# Fitting a helical hairpin to PhaP

The site on PhaP, the polyhydroxyalkanoic acid inclusion protein from Rummeliibacillus, posed a problem of coverage. Its helices presented a long stretch of aliphatic and aromatic side chains, interrupted by serines, threonines and amides. A binder had to bury that greasy surface while accommodating the polar groups within it.

Target sequence: MVKEQTEKSVDLVWDGLLNGLKTWQQFQTEVGEKALQSFTYQKDFIESTVSTINTIEEESKKATKEILENVQTSVKEVFSNEQYEQFSKWLTSVQEITDKSQELVSNPSHSILDTVVQTNNLLESTVKDALEEQKQQRLEVIEKIEELAEQLKQTQKGLFSV

The starting binder had 84 residues, forming two helices joined by a loop.

Starting sequence: KKKKKKKFKKVIKKLLKAVDKFQKSHQDYNDKQTKKLKKEAKKNPGLSGIMLFILDFLVGYNKKYIKINAKLIKKVLKKMLKFL

The two are predicted to dock like this:
């Protein structure tokens, strides 16, 4: 009776410690998974902003083109061929300058946003690797403690053998 | 881990300055080309009014476009700084 209660007490203490460690490891793993999830939300925000910028650019090009074409048609119908040719040549210069002006905004904008995406991906990868390394270290410690606990349980129980 | 976070913050702050630089470049180019196009438009009797109206519209449009574009990019960059 005392021997049996002592052996159950030894098992209870070691099993309690091991269960606590495994619960702690599971909690740390869940915290890491939630931290990684925040990168998905950040990616979605960046992608939505890129889509918005592209939409504004395309709709602005379309609206500008339609206005200029309508004005060009009206000028052709109302003014002399010489005035229309001068206007048309001038309008071509306006369009070339507009295209260059767009490039001066669009190219740096896309380059900056590409850099943000790359930085976010690198940060995510770095955090993911660190979390995995920490998880493996926790599992290795728990495994060694399990092995030690089993050896100590056997030794403590052997003290009551015949 | 904290050292890489600080390095990423420096990159984002440099990108915020880059937004100001491309806004300046856009404004300088547009101002120069608009003056040239206005001079050419004034040489066309009968059409100079329409041509100057088109330029004033495009100048106003370009100012709004760059302002919105810069605002959206700065919003992303500032959110990244808070995330870091």
């Amino acid at each position: 009776m005392v021997k049996e209660q002592t052996e159950k007490s030894v098992d209870l203490v070691w099993d309690g410690l091991l269960n606590g460690l495994k619960t702690w490891q599971q909690f740390q793993t869940e915290v890491g998974e939630k931290a990684l999830q925040s990168f998905t939300y950040q990616k979605d925000f960046i992608e939505s902003t890129v889509s918005t910028i592209n939409t504004i650019e395309e709709e602005s090009k379309k609206a500008t083109k339609e206005i200029l074409e309508n004005v060009q048609t009206s000028v052709k119908e109302v003014f002399s061929n010489e005035q229309y040719e001068q206007f048309s040549k001038w309008l071509t210069s306006v369009q070339e300058i507009t295209d260059k002006s767009q490039e001066l905004v669009s190219n740096p904008s896309h380059s900056i946003l590409d850099t943000v995406v790359q930085t976010n991906n690198l940060l995510e990868s770095t955090v993911k690797d660190a979390l995995e390394e920490q998880k493996q270290q926790r599992l290795e410690v728990i495994e060694k403690i399990e092995e030690l606990a089993e050896q100590l349980k056997q030794t403590q129980k052997g003290l009551f053998s015949v | 881990k904290k050292k890489k976070k600080k390095k990423f913050k420096k990159v984002i702050k440099k990108l915020l300055k880059a937004v100001d630089k491309f806004q300046k470049s856009h404004q300088d180019y547009n101002d120069k080309q608009t003056k040239k196009l206005k001079k050419e438009a004034k040489k066309n009797p009968g059409l100079s009014g329409i041509m100057l109206f088109i330029l004033d519209f495009l100048v106003g449009y370009n100012k709004k476009y760059i302002k919105i574009n810069a605002k959206l990019i700065k919003k992303v960059l500032k959110k990244m700084l808070k995330f870091l």

All structures and binding effects described here were computed, not measured. Each variant was built from and compared with the reference, meaning the best design up to that point.

## Across the central helices

For the H26->I/G46->Y/L58->Y/L77->F variant, predicted affinity declined. The binder's Y46 rested against target F79 and Q83, Y58 filled space among target T64, L68, V94 and T98, and F77 kept the contact with target I112. However, I26 could not make the histidine's hydrogen bond to target S101, and binder L15 lost target I112 and T115. These losses may have outweighed the added packing, though no single replacement could be blamed.

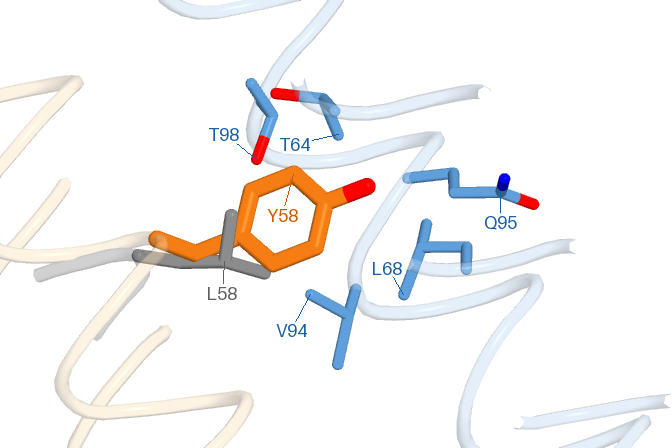
L58->Y beside target T64, L68, V94 and T98, with the old side chain in gray, the new one in orange and target residues in blue. Throughout, dashed lines are the polar contacts of just the one model drawn; the text counts only contacts that most of the models share.

Given N69->K, the model expected improved binding. The asparagine, in helix 2, had touched target V105 and hydrogen-bonded to S109. Lysine gave up that bond but stayed against both residues, reached target I53 and formed a salt bridge with E57. A long hydrocarbon stem with a charged tip plausibly suited this boundary between greasy and acidic surface. The variant became the reference.

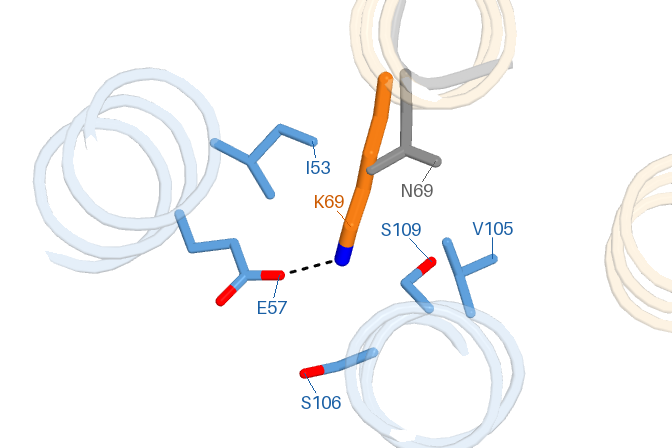
N69->K among target I53, E57, V105 and S109.

The binder bearing F22->L/L55->V/F57->M/K79->G was predicted to hold the target less well than the reference. V55 still met target W90, but L22 retained only target V105 and P108, losing I112. M57 merely grazed target I67, and G79 abandoned target F45. Thinner coverage, perhaps with glycine loosening the helix, was a reasonable explanation for the group.

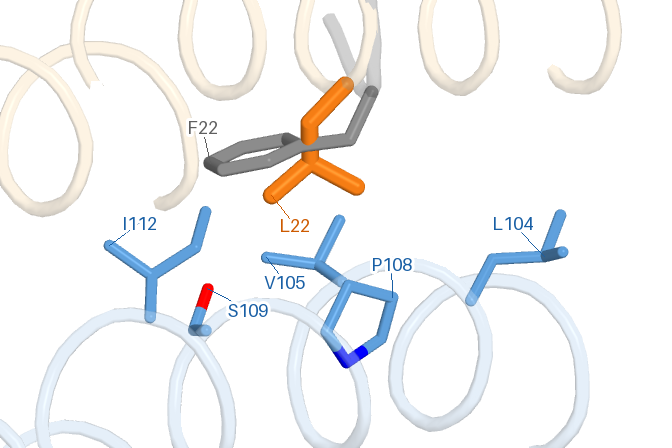
F22->L near target V105, P108 and I112.

## Around target I53 and I112

Checked in silico, I73->T looked like a severe downgrade. The isoleucine had sat between target I53 and S109, and with threonine no reliable complex emerged. Threonine keeps the branched shape but is smaller and carries a hydroxyl, probably a poor trade in a nonpolar seat.

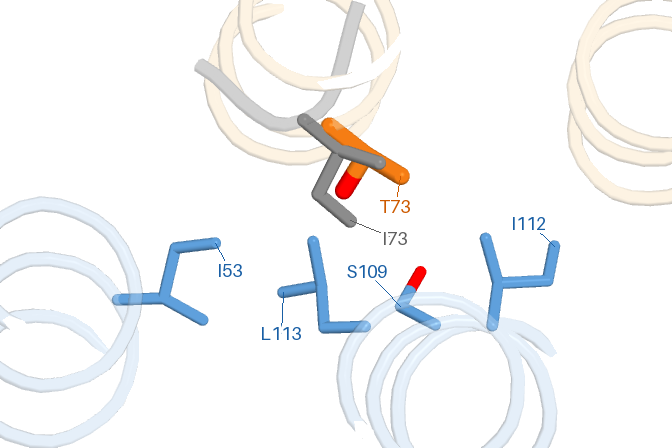
I73->T amid target I53, S109, I112 and L113.

The computed verdict on L15->V was a large loss. Leucine had extended from helix 1 to target I112 and T115, whereas the valine variant could not be placed with confidence. Shorter reach and valine's weaker preference for helices could both have contributed.

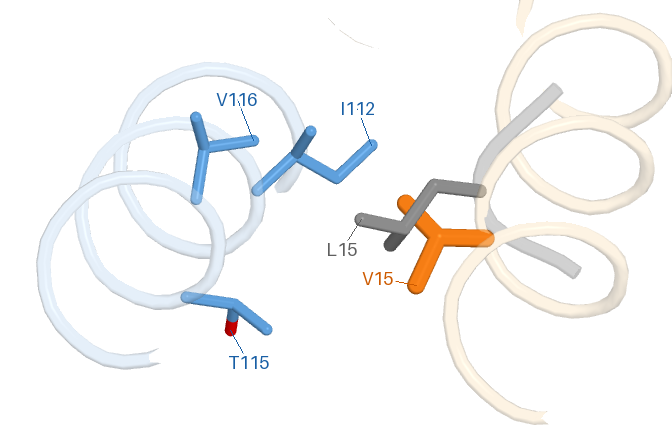
L15->V opposite target I112, T115 and V116.

With L72->F, predicted affinity fell. Leucine had touched target I53, and the ring added T52 and I56, while distant binder L37 lost target S93. The contacts did not clearly explain the decline, but touching more residues was evidently no guarantee of a better fit.

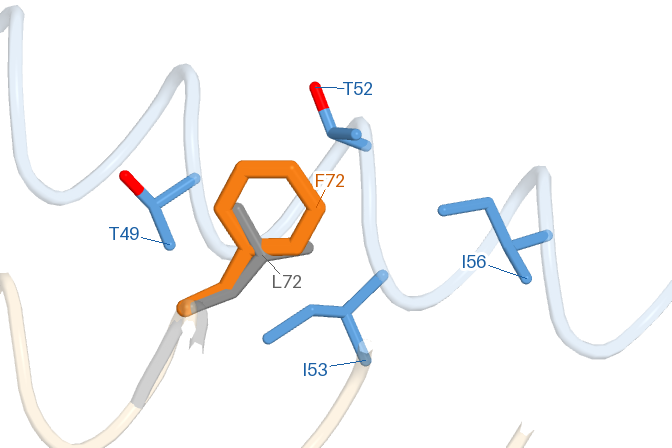
L72->F alongside target T52, I53 and I56.

Given L15->Y, the model expected diminished binding. Tyrosine preserved the contacts with target I112 and T115, but binder A18 and F22 both lost I112, and binder F8 lost target L122. The ring may have propped helix 1 away from the surface. Together with the valine result, this suggested a space sized for leucine.

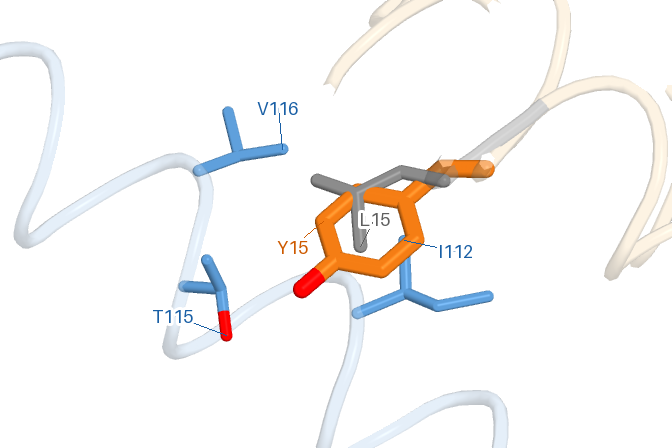
L15->Y opposite target I112, T115 and V116.

The binder bearing I73->P was predicted to stick far worse than the reference. No trustworthy binding geometry remained. Proline removed the side chain that had met target I53 and S109, and it cannot donate a helical backbone hydrogen bond. Like threonine, it probably failed to supply the nonpolar bulk needed here.

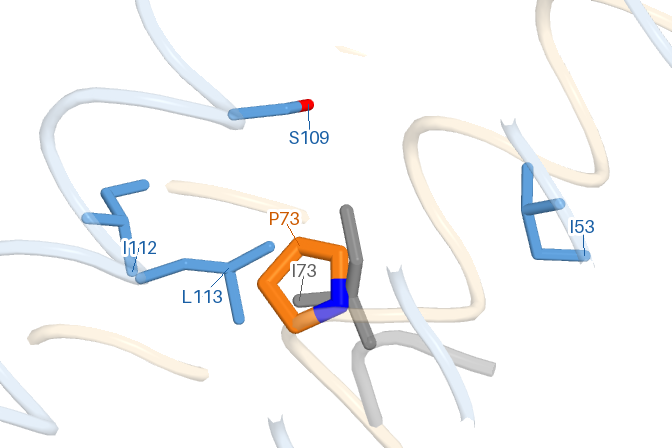
I73->P amid target I53, S109, I112 and L113.

## The binder's termini and the face of helix 1

In silico, F8->V/V11->A/V19->G/F83->N looked like a major step down. V8 kept target L123 but lost T119 and L122, while A11 and G19 gave up already faint contacts. N83 traded packing against target S38, F39 and L123 for a hydrogen bond to Q42. Stripping nonpolar bulk from both ends while putting glycine into a helix probably cost more than that bond returned, though the individual shares were unknown.

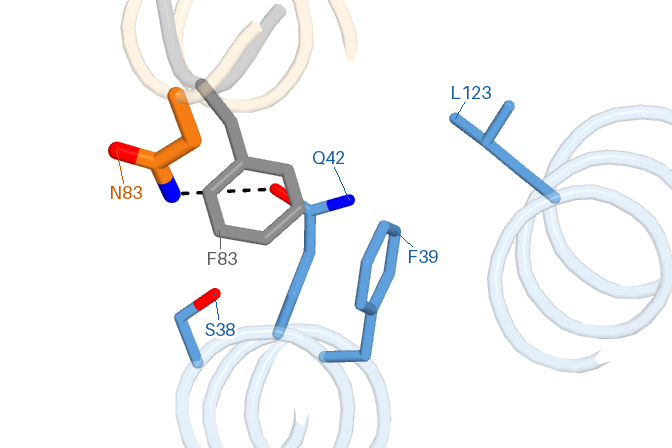
F83->N near target S38, F39, Q42 and L123.

For Y29->V, the prediction was a heavy loss. Tyrosine had spread from helix 1 across target I97, K100, S101 and L104, and valine made no lasting contact. This broad patch seemed to require reach and surface area as well as hydrophobicity.

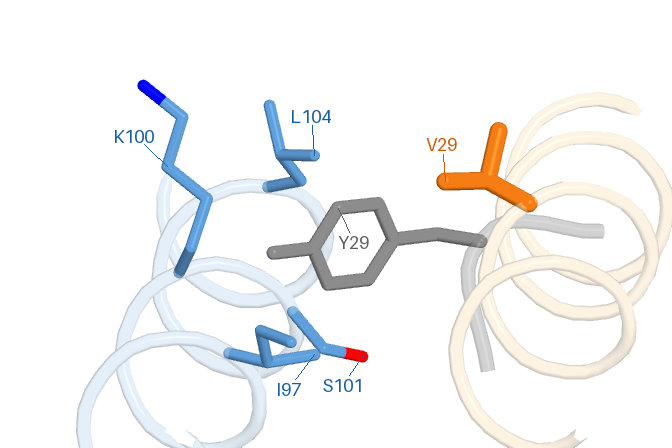
Y29->V facing target I97, K100, S101 and L104.

For the M80->Y variant, modelled affinity improved. Methionine, late in helix 2, had lain against target V116 and N120. Tyrosine kept both, added Q42 and hydrogen-bonded to N120, including its backbone. A ring tipped with a hydroxyl apparently suited this mixed pocket, even though binder F83 and L84 lost target L123. This became the reference.

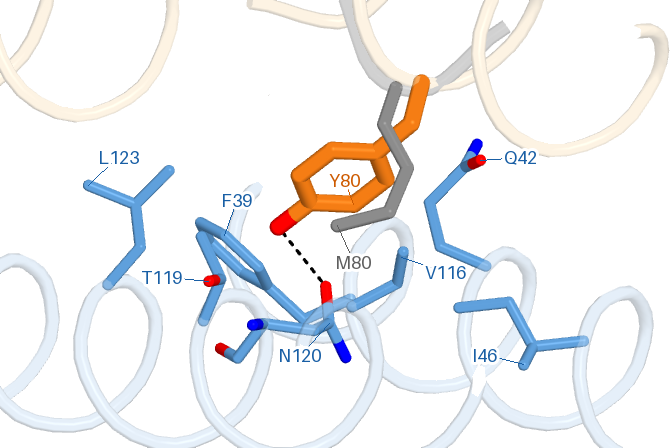
M80->Y among target Q42, V116 and N120.

Given F8->L/H26->L/L37->E/K79->S, the model expected greatly weakened binding. L8 lost target L123, and L26 lost the hydrogen bond to target S101. E37 kept the backbone hydrogen bond to target W90 but lost I97 and brought a charge beside W90 and V94. S79 still touched target F45 and gained a hydrogen bond to Q42. Binder L15 and F22 also came off target I112, as in other unfavorable variants, so poorer seating of helix 1 may have contributed.

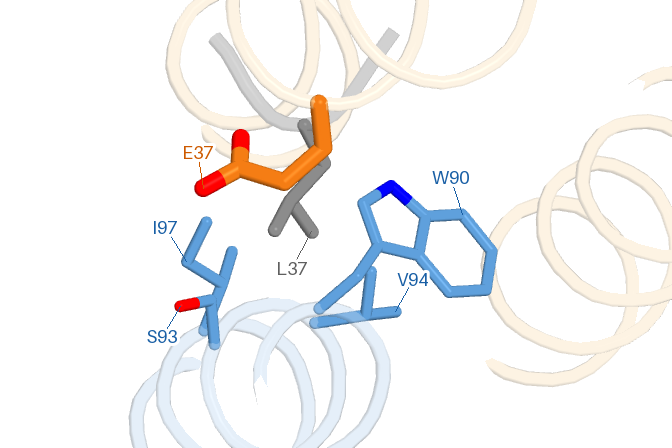
L37->E beside target W90, S93, V94 and I97.

The binder bearing F8->A/I12->M/F57->Q/N62->D was predicted to stick better than the reference. A8 only brushed target T119 and L123, but M12, a helical turn along, settled onto V116 and T119, where isoleucine had scarcely reached V116. Q57 relinquished target I67, and D62 turned a faint contact with target S101 into a hydrogen bond. Methionine may have compensated for the missing ring, although no replacement was tested alone. All four were carried forward.

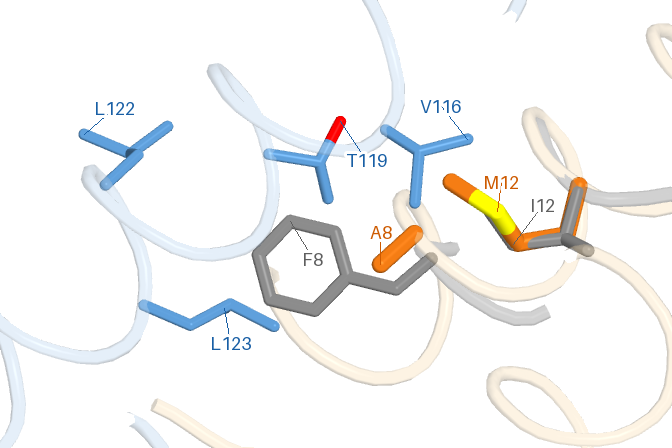
F8->A/I12->M near target V116, T119, L122 and L123.

## The flank of helix 2 and back along helix 1

Checked in silico, K79->R looked like a wash. Both side chains leaned on target F45, presumably through their similar hydrocarbon stems, and arginine found no new partner. Lysine was retained.

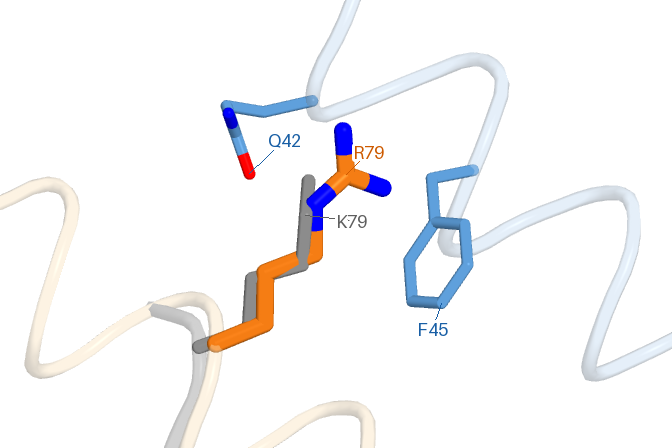
K79->R near target Q42 and F45.

The computed verdict on Y65->T was neutral. Tyrosine had covered target I56, while threonine only skimmed I56 and S60, and binder Y80 picked up target I46. The ring's contact was either minor or offset elsewhere, and the reference stood.

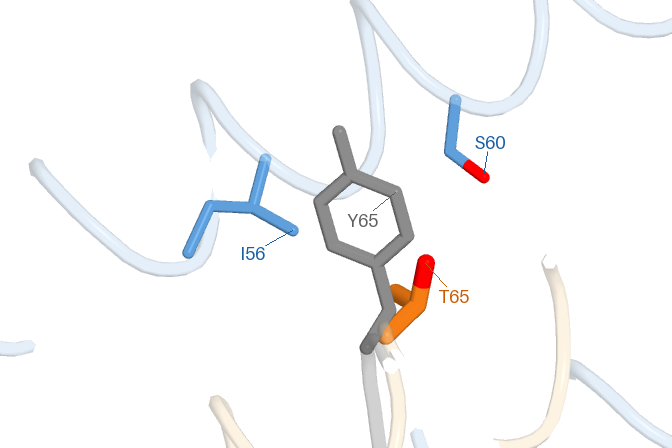
Y65->T near target I56 and S60.

With Y61->L, predicted affinity held roughly steady. Either side chain covered target A63, whose small methyl group probably had no need of a ring. Binder L58 gained target I67 while binder L47 lost target V75. Tyrosine stayed.

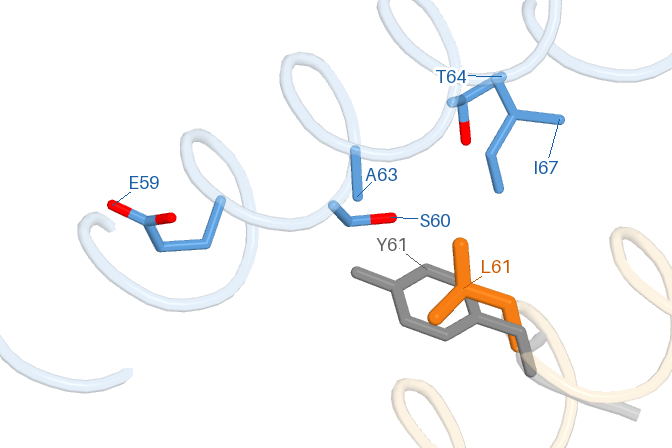
Y61->L beside target S60, A63, T64 and I67.

Given M12->Y/Y29->D/Q33->L/G46->Y, the model expected much poorer binding. It found no dependable arrangement, so the new contacts could not be read. Previously, M12 had met target V116 and T119, Y29 and Q33 had shared target I97, and loop residue G46 had hovered near target F79 and Q83. Aspartate at 29 was a likely contributor, given the valine result there, but was not isolated.

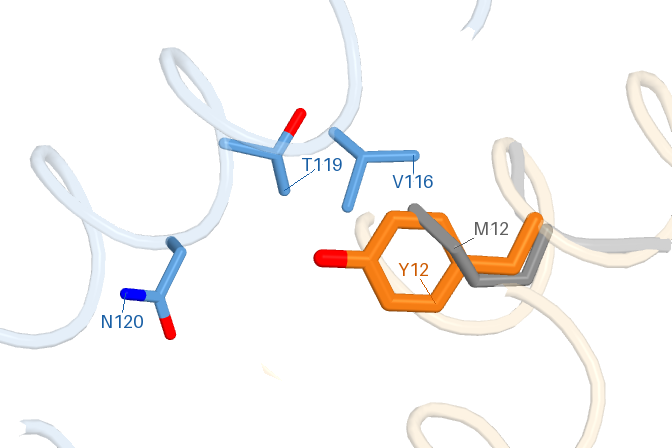
M12->Y opposite target V116, T119 and N120.

## What the PhaP surface asked for

The best design carried F8->A/I12->M/F57->Q/N62->D/N69->K/M80->Y. It was predicted to bind far better than the start, with a confidently modelled interface.

Final sequence: KKKKKKKAKKVMKKLLKAVDKFQKSHQDYNDKQTKKLKKEAKKNPGLSGIMLFILDQLVGYDKKYIKIKAKLIKKVLKKYLKFL

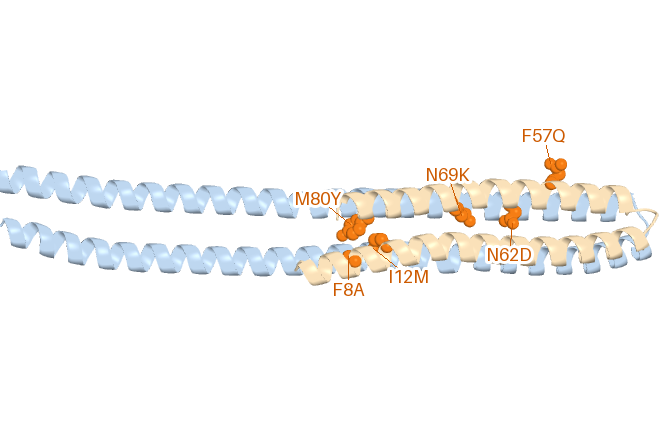
The final complex, with the target in pale blue, the binder in pale orange and side chains that differ from the start as orange spheres.

The predictions favored well-fitted hydrophobic anchors on the binder: leucine at 15 against target I112 and T115, a broad ring at 29 across target I97 to L104, and isoleucine at 73 against target I53 and S109. Binder F22 on target I112, and L37, M51 and L55 around target W90, completed the nonpolar surface, though none was tested alone.

At polar interruptions, the models preferred side chains combining packing with a matching tip: lysine at 69 for target E57 and tyrosine at 80 for target N120. With less direct evidence, they also favored methionine at 12 and hydrogen-bonding partners for target S101 at 26 and 62. Binder positions 61, 65 and 79 tolerated the single replacements tried.

The predictions argued against shrinking the anchors, putting threonine or proline at 73, or adding aromatic bulk at 15 or 72.